Engineer: The target is a bacterial lipoyl-binding domain-containing protein: MGKYEFRLPDIGEGVTEGEIVSWLVSPGDVVVEDQPMVEVMTDKATVTITSPRSGRIVETRGKVGGVVPVHSVLVVFDLDDRPAASPARRRAH

The starting nanobody, numbered sequentially, is our first baseline: QVQLVESGGGLVQAGDSLRLSCAASGLTISSYVMGWFRQAPGREREFVASINNTVILNYGTDSVKGRFAISRDNAKNTMYLQMNSLKPEDTAVYYCAARKLPSRDGEYDYWGQGTQVTVSS

Backbone model:
Amino acid sequence: MGKYEFRLPDIGEGVTEGEIVSWLVSPGDVVVEDQPMVEVMTDKATVTITSPRSGRIVETRGKVGGVVPVHSVLVVFDLDDRPAASPARRRAH
Amino acid sequence: QVQLVESGGGLVQAGDSLRLSCAASGLTISSYVMGWFRQAPGREREFVASINNTVILNYGTDSVKGRFAISRDNAKNTMYLQMNSLKPEDTAVYYCAARKLPSRDGEYDYWGQGTQVTVSS
Repeated sequence: MGKYEFRLPDIGEGVTEGEIVSWLVSPGDVVVEDQPMVEVMTDKATVTITSPRSGRIVETRGKVGGVVPVHSVLVVFDLDDRPAASPARRRAH
Repeated sequence: QVQLVESGGGLVQAGDSLRLSCAASGLTISSYVMGWFRQAPGREREFVASINNTVILNYGTDSVKGRFAISRDNAKNTMYLQMNSLKPEDTAVYYCAARKLPSRDGEYDYWGQGTQVTVSS
């Protein structure tokens, strides 16, 4: 059983934090790679953050209107129930 | 001294509109993220809306979206919250707040004293 902490990636030159606009996923959801998870706004734009992989969401961190620093944990995944090599899942994005 | 002063609250009926104002002194609102929060008795303070330095807007809940509109007037150094189709659940003390960009640990640095909005059925 493994958990994976997904952190807010770099979202623009000189951008060190964002404000959460909308959660598109919830704890308990099963997501696929490239699935939109959260919208974050900066002084330059609103950016959609997508999932880097398949998995089940255990926790989302931060409320709408809250500030999240770049590299802080946004989402915690549970990876144990999604085999990476399944033919049925090779098209999941 | 930084000072934020809310006004425009009052007692209204369900379905009415109100416009709240937040007059700022000691800071230039166009250089900050300005926000509205509200707190009902016995509940945690709730994010309502924000407007950042580049006029990107955010709203807290689906209930607020489409009914409330945040705006600002830089010449008057004043922020507004237009509240339409008011419901009893909107009853709260409304606060304006300001935070730097980048923030200090996600915190709003300055807060007003609040204005009461009461919506009767």

Where does it sit?

Analyst: On strands and loops around target Glu17, Glu19, Met41, Asp43 and Val67. CDR2 and CDR3 supply most contacts, while framework Glu44 pairs with target Lys63 and framework Phe47 rests against target Val64 and Gly65. All structures and outcomes here are computed, not measured, and real binding may differ.

Engineer: Do the binder mutations p.Thr54Ser, p.Ile56Lys and p.Gly106Tyr leave binding unchanged?

Analyst: No, predicted binding falls sharply. In the baseline's CDR2, Thr54 hydrogen-bonds to the backbone of target Asp43, and Ile56 lies against target Met41 and Ala45. CDR3's Gly106 only grazes the target. The variant has no reliable pose, leaving the cause open.

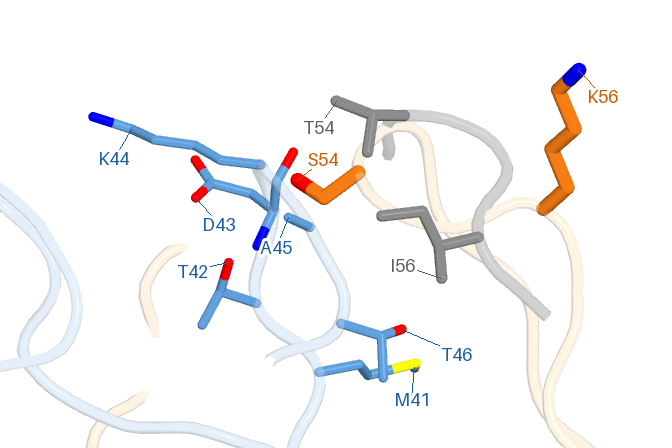
Mutations p.Ile56Lys and p.Thr54Ser near target Met41 and Asp43, overlaid on the baseline pose, with old side chains gray, new ones orange and target residues blue. Each close-up shows one of several predicted models, with close polar atoms joined by dashes; the discussion ignores those that don't recur across predictions.

Engineer: With p.Asn53Thr, p.Asn58Ile and p.Ser103Asp, is the binder stronger or weaker?

Analyst: Much weaker, as modelled, with no dependable placement. CDR2's Asn58 hydrogen-bonds to target Glu19 and the Ile20 backbone, which isoleucine's side chain cannot do. In CDR3, aspartate may repel target Glu17, Ser103's hydrogen-bond partner.

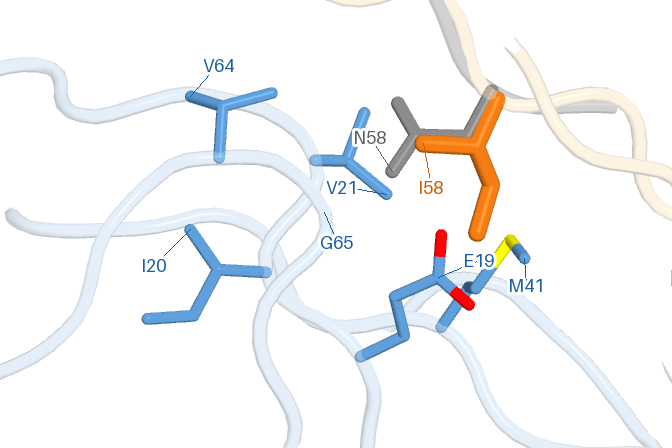
Mutation p.Asn58Ile near target Glu19 and Ile20.

Engineer: Is combining p.Asn53Lys, p.Ile56Lys and p.Gly106Tyr an upgrade or a downgrade?

Analyst: A large predicted downgrade. Asn53 only brushes target Asp43, and Gly106 target Val67, so Ile56 has the most contact to lose. Without a credible pose, though, the failure stays unexplained.

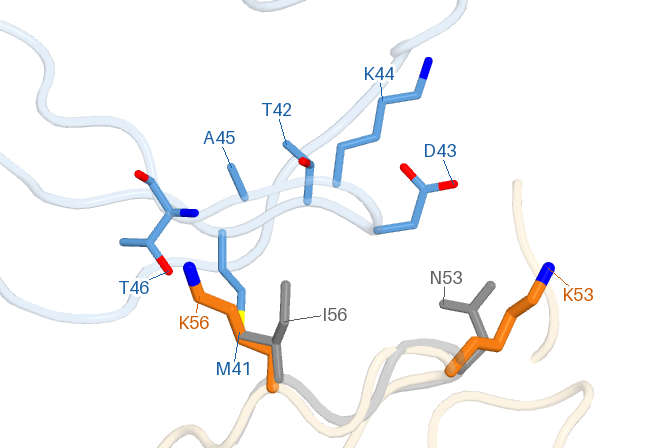
Mutations p.Ile56Lys and p.Asn53Lys near target Met41 and Asp43.

Engineer: What happens with p.Asn52Thr, p.Asn53Lys and p.Gly106Tyr?

Analyst: Binding probably deteriorates badly, and the pose is unresolved. CDR2's Asn52 hydrogen-bonds to the backbone of target Thr42, which the shorter threonine may not reach.

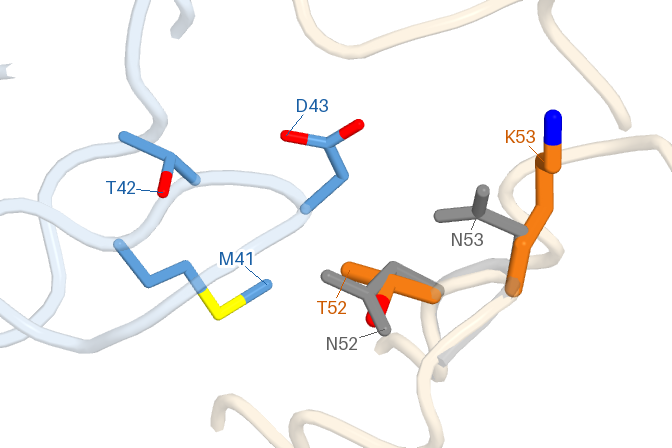
Mutations p.Asn53Lys and p.Asn52Thr near target Thr42 and Asp43.

Engineer: True or false: p.Val33Thr, p.Thr54Asn and p.Pro102Tyr would boost affinity.

Analyst: False; predicted affinity plunges, with no trustworthy pose. CDR1's Val33 and CDR3's Pro102 are marginal contacts. Asparagine may not reproduce Thr54's fit against target Asp43, and losing proline could loosen CDR3.

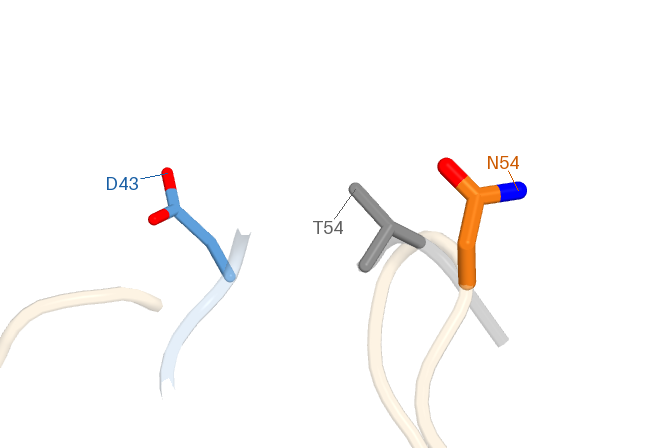
Mutation p.Thr54Asn beside target Asp43.

Engineer: Do p.Asn53Tyr, p.Asn58Ile and p.Pro102Ala reduce affinity?

Analyst: Yes, predicted affinity drops steeply and placement is uncertain. Positions 53 and 102 contribute little contact. Isoleucine might preserve Asn58's packing against target Val21 and Met41, but not its side-chain hydrogen bonding.

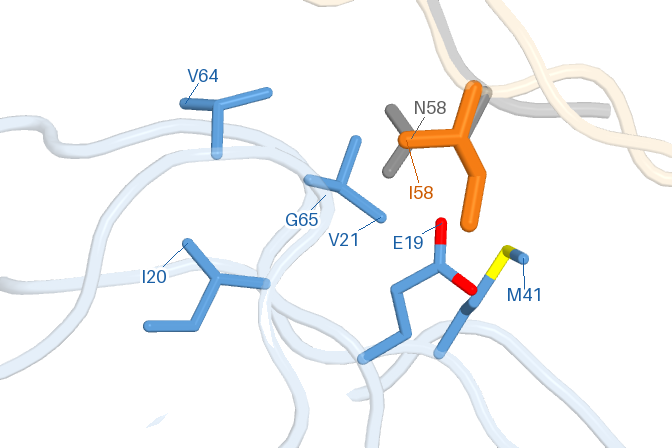
Mutation p.Asn58Ile near target Val21 and Met41.

Engineer: Do p.Asn58Leu, p.Tyr59Val and p.Arg99Lys leave binding unchanged?

Analyst: No, computed binding collapses, without a convincing pose. Tyr59 is peripheral, but leucine removes Asn58's amide, and CDR3's Arg99 forms salt bridges with target Glu17 and Glu19. Lysine keeps the charge but may not span both.

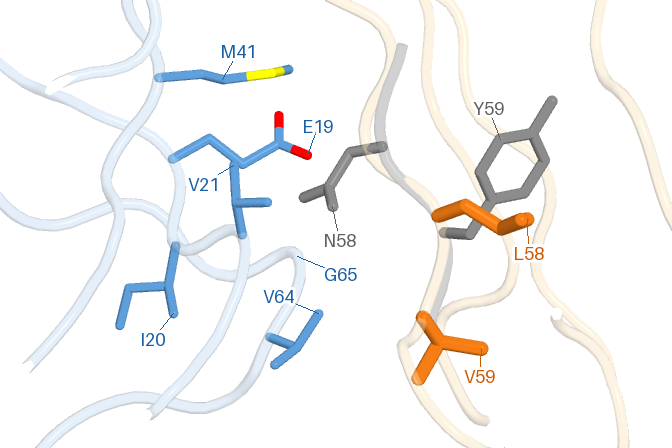
Mutations p.Asn58Leu and p.Tyr59Val near target Glu19, Val21 and Val64.

Engineer: Stronger or weaker with p.Ile56Met, p.Arg99Ser and p.Gly106Pro?

Analyst: Far weaker in the prediction, with no settled pose. Methionine keeps position 56 hydrophobic, but serine forfeits Arg99's salt bridges and its reach to target Val67. Proline may also distort CDR3.

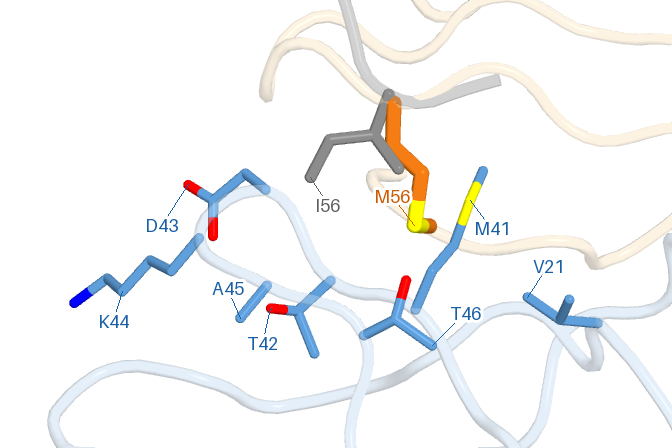
Mutation p.Ile56Met near target Met41 and Ala45.

Engineer: Upgrade or downgrade for p.Tyr59Arg, p.Arg99Lys and p.Leu101Ile?

Analyst: A severe predicted downgrade, lacking a reliable pose. Tyr59 and Leu101 hardly meet the target, so I suspect the loss of Arg99's broad guanidinium group, which suits the paired target glutamates.

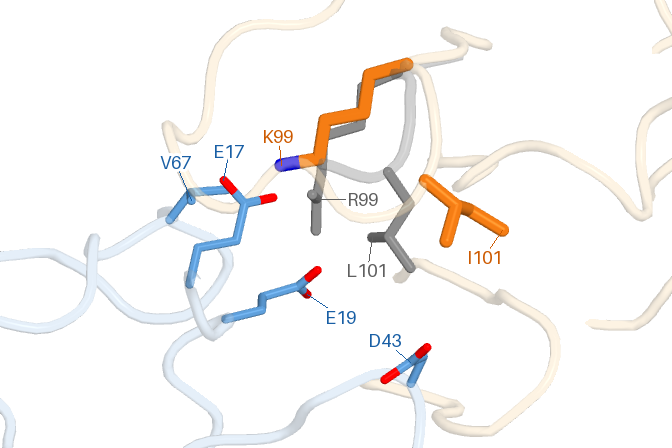
Mutations p.Arg99Lys and p.Leu101Ile near target Glu17, Glu19 and Asp43.

Engineer: What happens with p.Ile56Phe, p.Arg99Gly and p.Ser103Arg?

Analyst: Binding probably worsens greatly, and no clear pose emerges. Phenylalanine may crowd target Met41. Arginine at 103, near target Glu17, apparently cannot rescue a combination that removes Arg99's side chain.

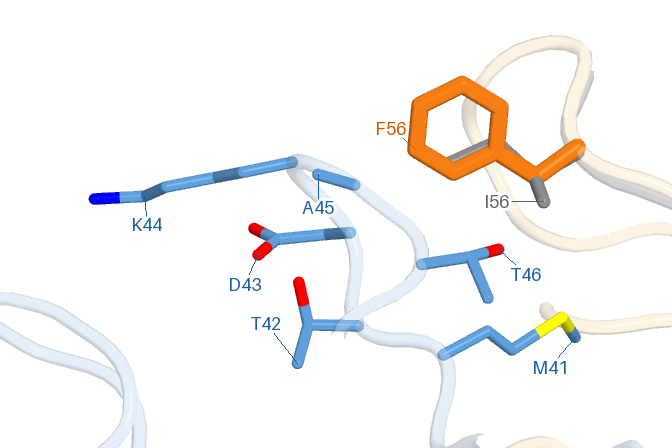
Mutation p.Ile56Phe near target Met41 and Ala45.

Engineer: True or false: p.Asn53Lys, p.Thr54Ser and p.Gly106Tyr would boost affinity.

Analyst: True, predicted affinity rises, and this becomes the baseline. Lys53 turns a glancing contact into a salt bridge with target Asp43, while Ser54 keeps the hydrogen bond to that residue's backbone. Where glycine offered almost nothing, Tyr106 hydrogen-bonds to the backbone of target Val64 and covers Gly65 and Gly66.

Binder Arg104 now meets target Pro69, and binder Asp105 bonds backbone to backbone with target Val67, though Ser103 loses its hydrogen bond to target Glu17. Each mutation also appears in failed variants, so the combination seems to matter.

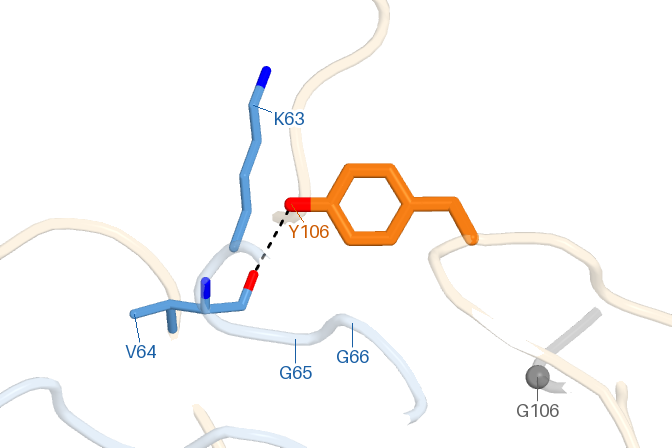
Mutation p.Gly106Tyr near target Val64, Gly65 and Gly66.

Engineer: Do p.Asn52His, p.Ser54Phe and p.Leu57Tyr reduce affinity?

Analyst: Yes, predicted affinity falls heavily, and the binder sits differently. His52 loses the bond to target Thr42. Phe54 leaves target Asp43 for Phe6, Thr50 and Pro52, while Tyr57 trades a faint touch on target Met41 for Ile11 and Val47. The rings may fit the original site poorly.

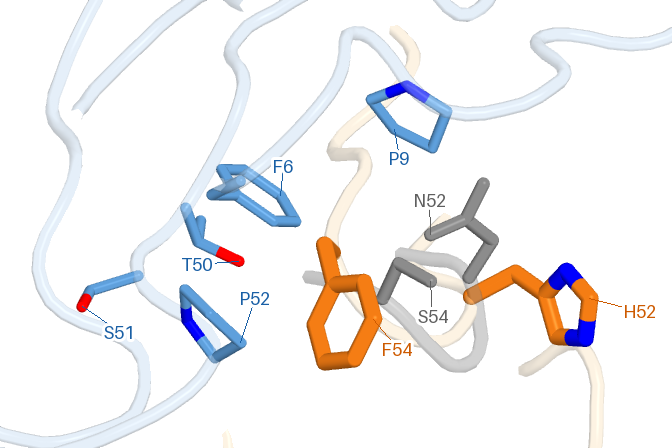
Mutations p.Ser54Phe and p.Asn52His, with target Phe6, Thr50 and Pro52 in the new pose.

Engineer: Do p.Lys53Asp, p.Ser54Gly and p.Tyr106Arg leave binding unchanged?

Analyst: No, modelled binding is far poorer and the pose doubtful. Aspartate would face target Asp43 with a like charge, glycine removes Ser54's hydroxyl, and arginine gives up the ring lying over target Gly65 and Gly66.

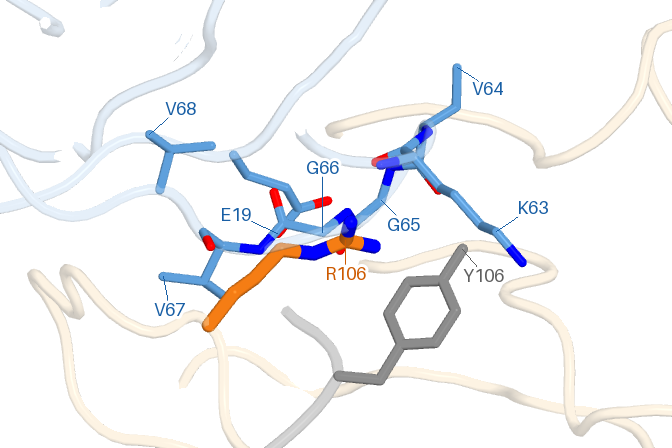
Mutation p.Tyr106Arg near target Val64, Gly65 and Gly66.

Engineer: Stronger or weaker with p.Ser54Val, p.Ser103Ala and p.Tyr108Trp?

Analyst: Much weaker by prediction, with no firm placement. Ser103 and Tyr108 only skim the target in this baseline. Valine resembles the original Thr54 without its hydroxyl, hinting that this group matters beside target Asp43.

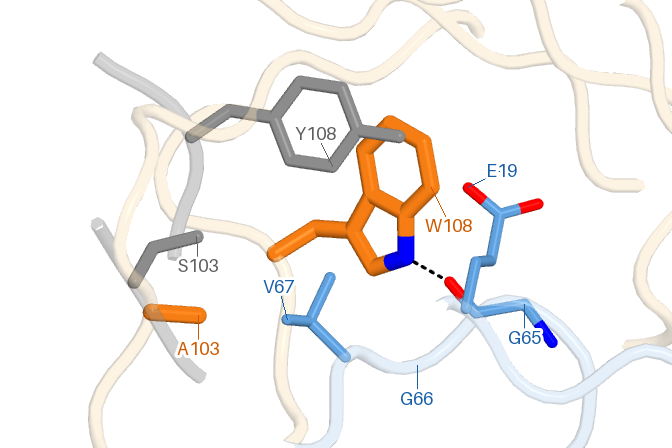
Mutations p.Ser103Ala and p.Tyr108Trp, with target Glu19 and Val67.

Engineer: Upgrade or downgrade for p.Arg99Ser, p.Ser103Asp and p.Asp105Glu?

Analyst: A major predicted downgrade, without a dependable pose. Glutamate could in principle keep Asp105's backbone bond to target Val67. But removing Arg99 and adding aspartate makes CDR3 more negative, probably a mismatch for target Glu17 and Glu19.

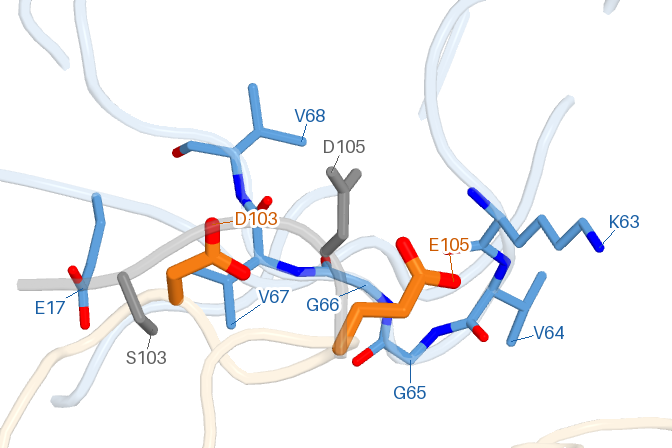
Mutations p.Asp105Glu and p.Ser103Asp near target Glu17 and Val67.

Engineer: What happens with p.Ser50Tyr, p.Ser103Trp and p.Arg104Tyr?

Analyst: Binding probably suffers badly, and the pose is undetermined. CDR2's Ser50 hydrogen-bonds to target Glu19, and Arg104 leans on target Pro69. Aromatic rings replacing the small serines may crowd the interface.

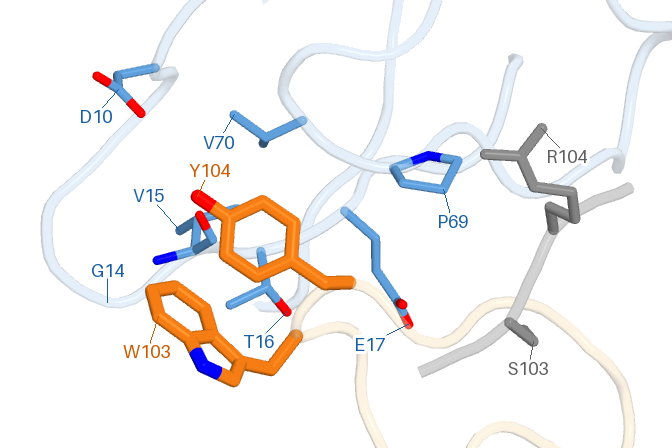
Mutations p.Ser103Trp and p.Arg104Tyr near target Glu17 and Pro69.

Engineer: True or false: p.Ile56Lys, p.Leu57Thr and p.Lys100Pro would boost affinity.

Analyst: True, computed affinity increases, making this the baseline. Lys56 lies against target Met41, Lys44 and Ala45 just as Ile56 does in the previous baseline, presumably using its hydrocarbon stem. Its earlier failures therefore seem to depend on context. Position 57 still only grazes target Met41, and position 100 still lacks steady contact, though proline might stiffen CDR3.

Binder Asn52 and Lys53 gain hydrogen bonds to target Asp43. Meanwhile Asn58, Arg104 and Asp105 lose their contacts with target Met41, Pro69 and Val67, respectively. The mutated residues' own contacts don't explain the gain.

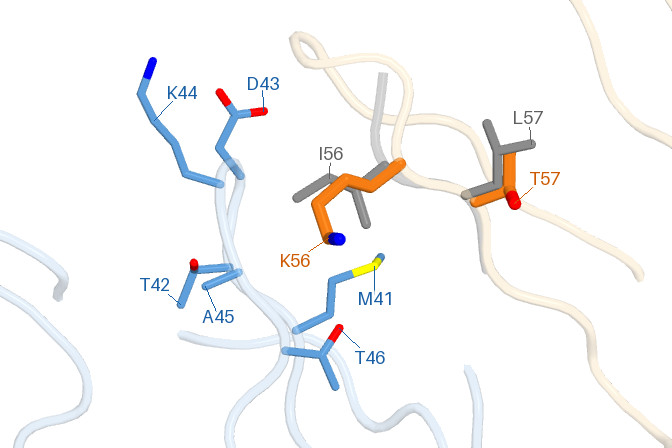
Mutations p.Ile56Lys and p.Leu57Thr near target Met41, Lys44 and Ala45.

Engineer: Do p.Ser50Ala, p.Asn58Arg and p.Tyr106Pro reduce affinity?

Analyst: Yes, predicted affinity declines sharply, with no credible pose. Alanine drops Ser50's bond to target Glu19, and arginine may be too long to replace Asn58 there. Proline removes the tyrosine ring, which in this baseline rests on target Glu17, Val67 and Pro69.

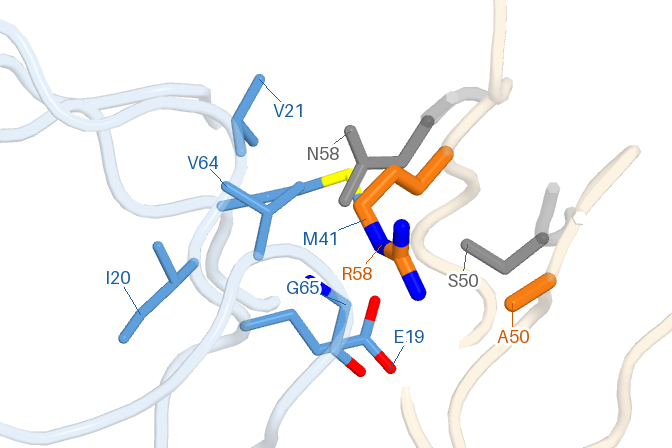
Mutations p.Asn58Arg and p.Ser50Ala near target Glu19 and Ile20.

Engineer: Which design comes out best?

Analyst: The one carrying p.Asn53Lys, p.Thr54Ser, p.Ile56Lys, p.Leu57Thr, p.Lys100Pro and p.Gly106Tyr. It has a confidently modelled interface and is predicted to bind far better than the start: QVQLVESGGGLVQAGDSLRLSCAASGLTISSYVMGWFRQAPGREREFVASINKSVKTNYGTDSVKGRFAISRDNAKNTMYLQMNSLKPEDTAVYYCAARPLPSRDYEYDYWGQGTQVTVSS

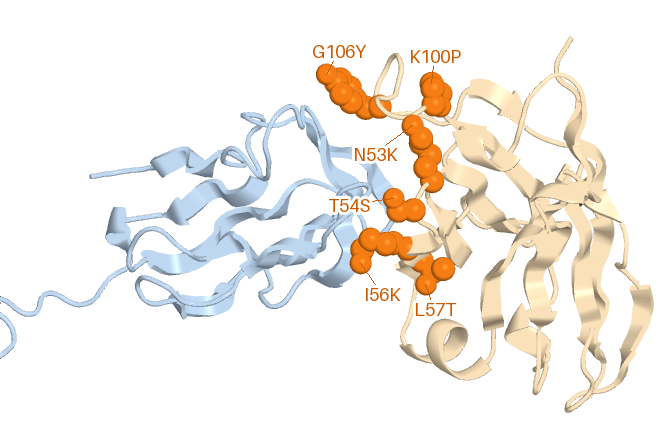
The final complex, with target pale blue, binder pale orange and side chains differing from the start as orange spheres.

Engineer: What does this target want from a binder?

Analyst: The predictions favor hydrogen-bond donors and positive charge facing its acidic residues: binder Arg99 spanning target Glu17 and Glu19, supported by Ser50, Asn58 and Ser103. Around target Asp43, they favor Asn52, a small hydroxyl-bearing residue at 54 and Lys53, although that lysine ends up bonding through its backbone.

For packing, they favor binder Tyr106 over target Val67 and Pro69, and a hydrocarbon stretch at 56 against target Met41. Framework Glu44 and Phe47 keep their contacts with target Lys63 to Gly65, but are untested.

They disfavor replacing Ser50, Asn52, Asn58 or Arg99, adding acids at 53 or 103, and putting bulky rings in CDR2. Since mutations always come in groups, each preference remains an inference.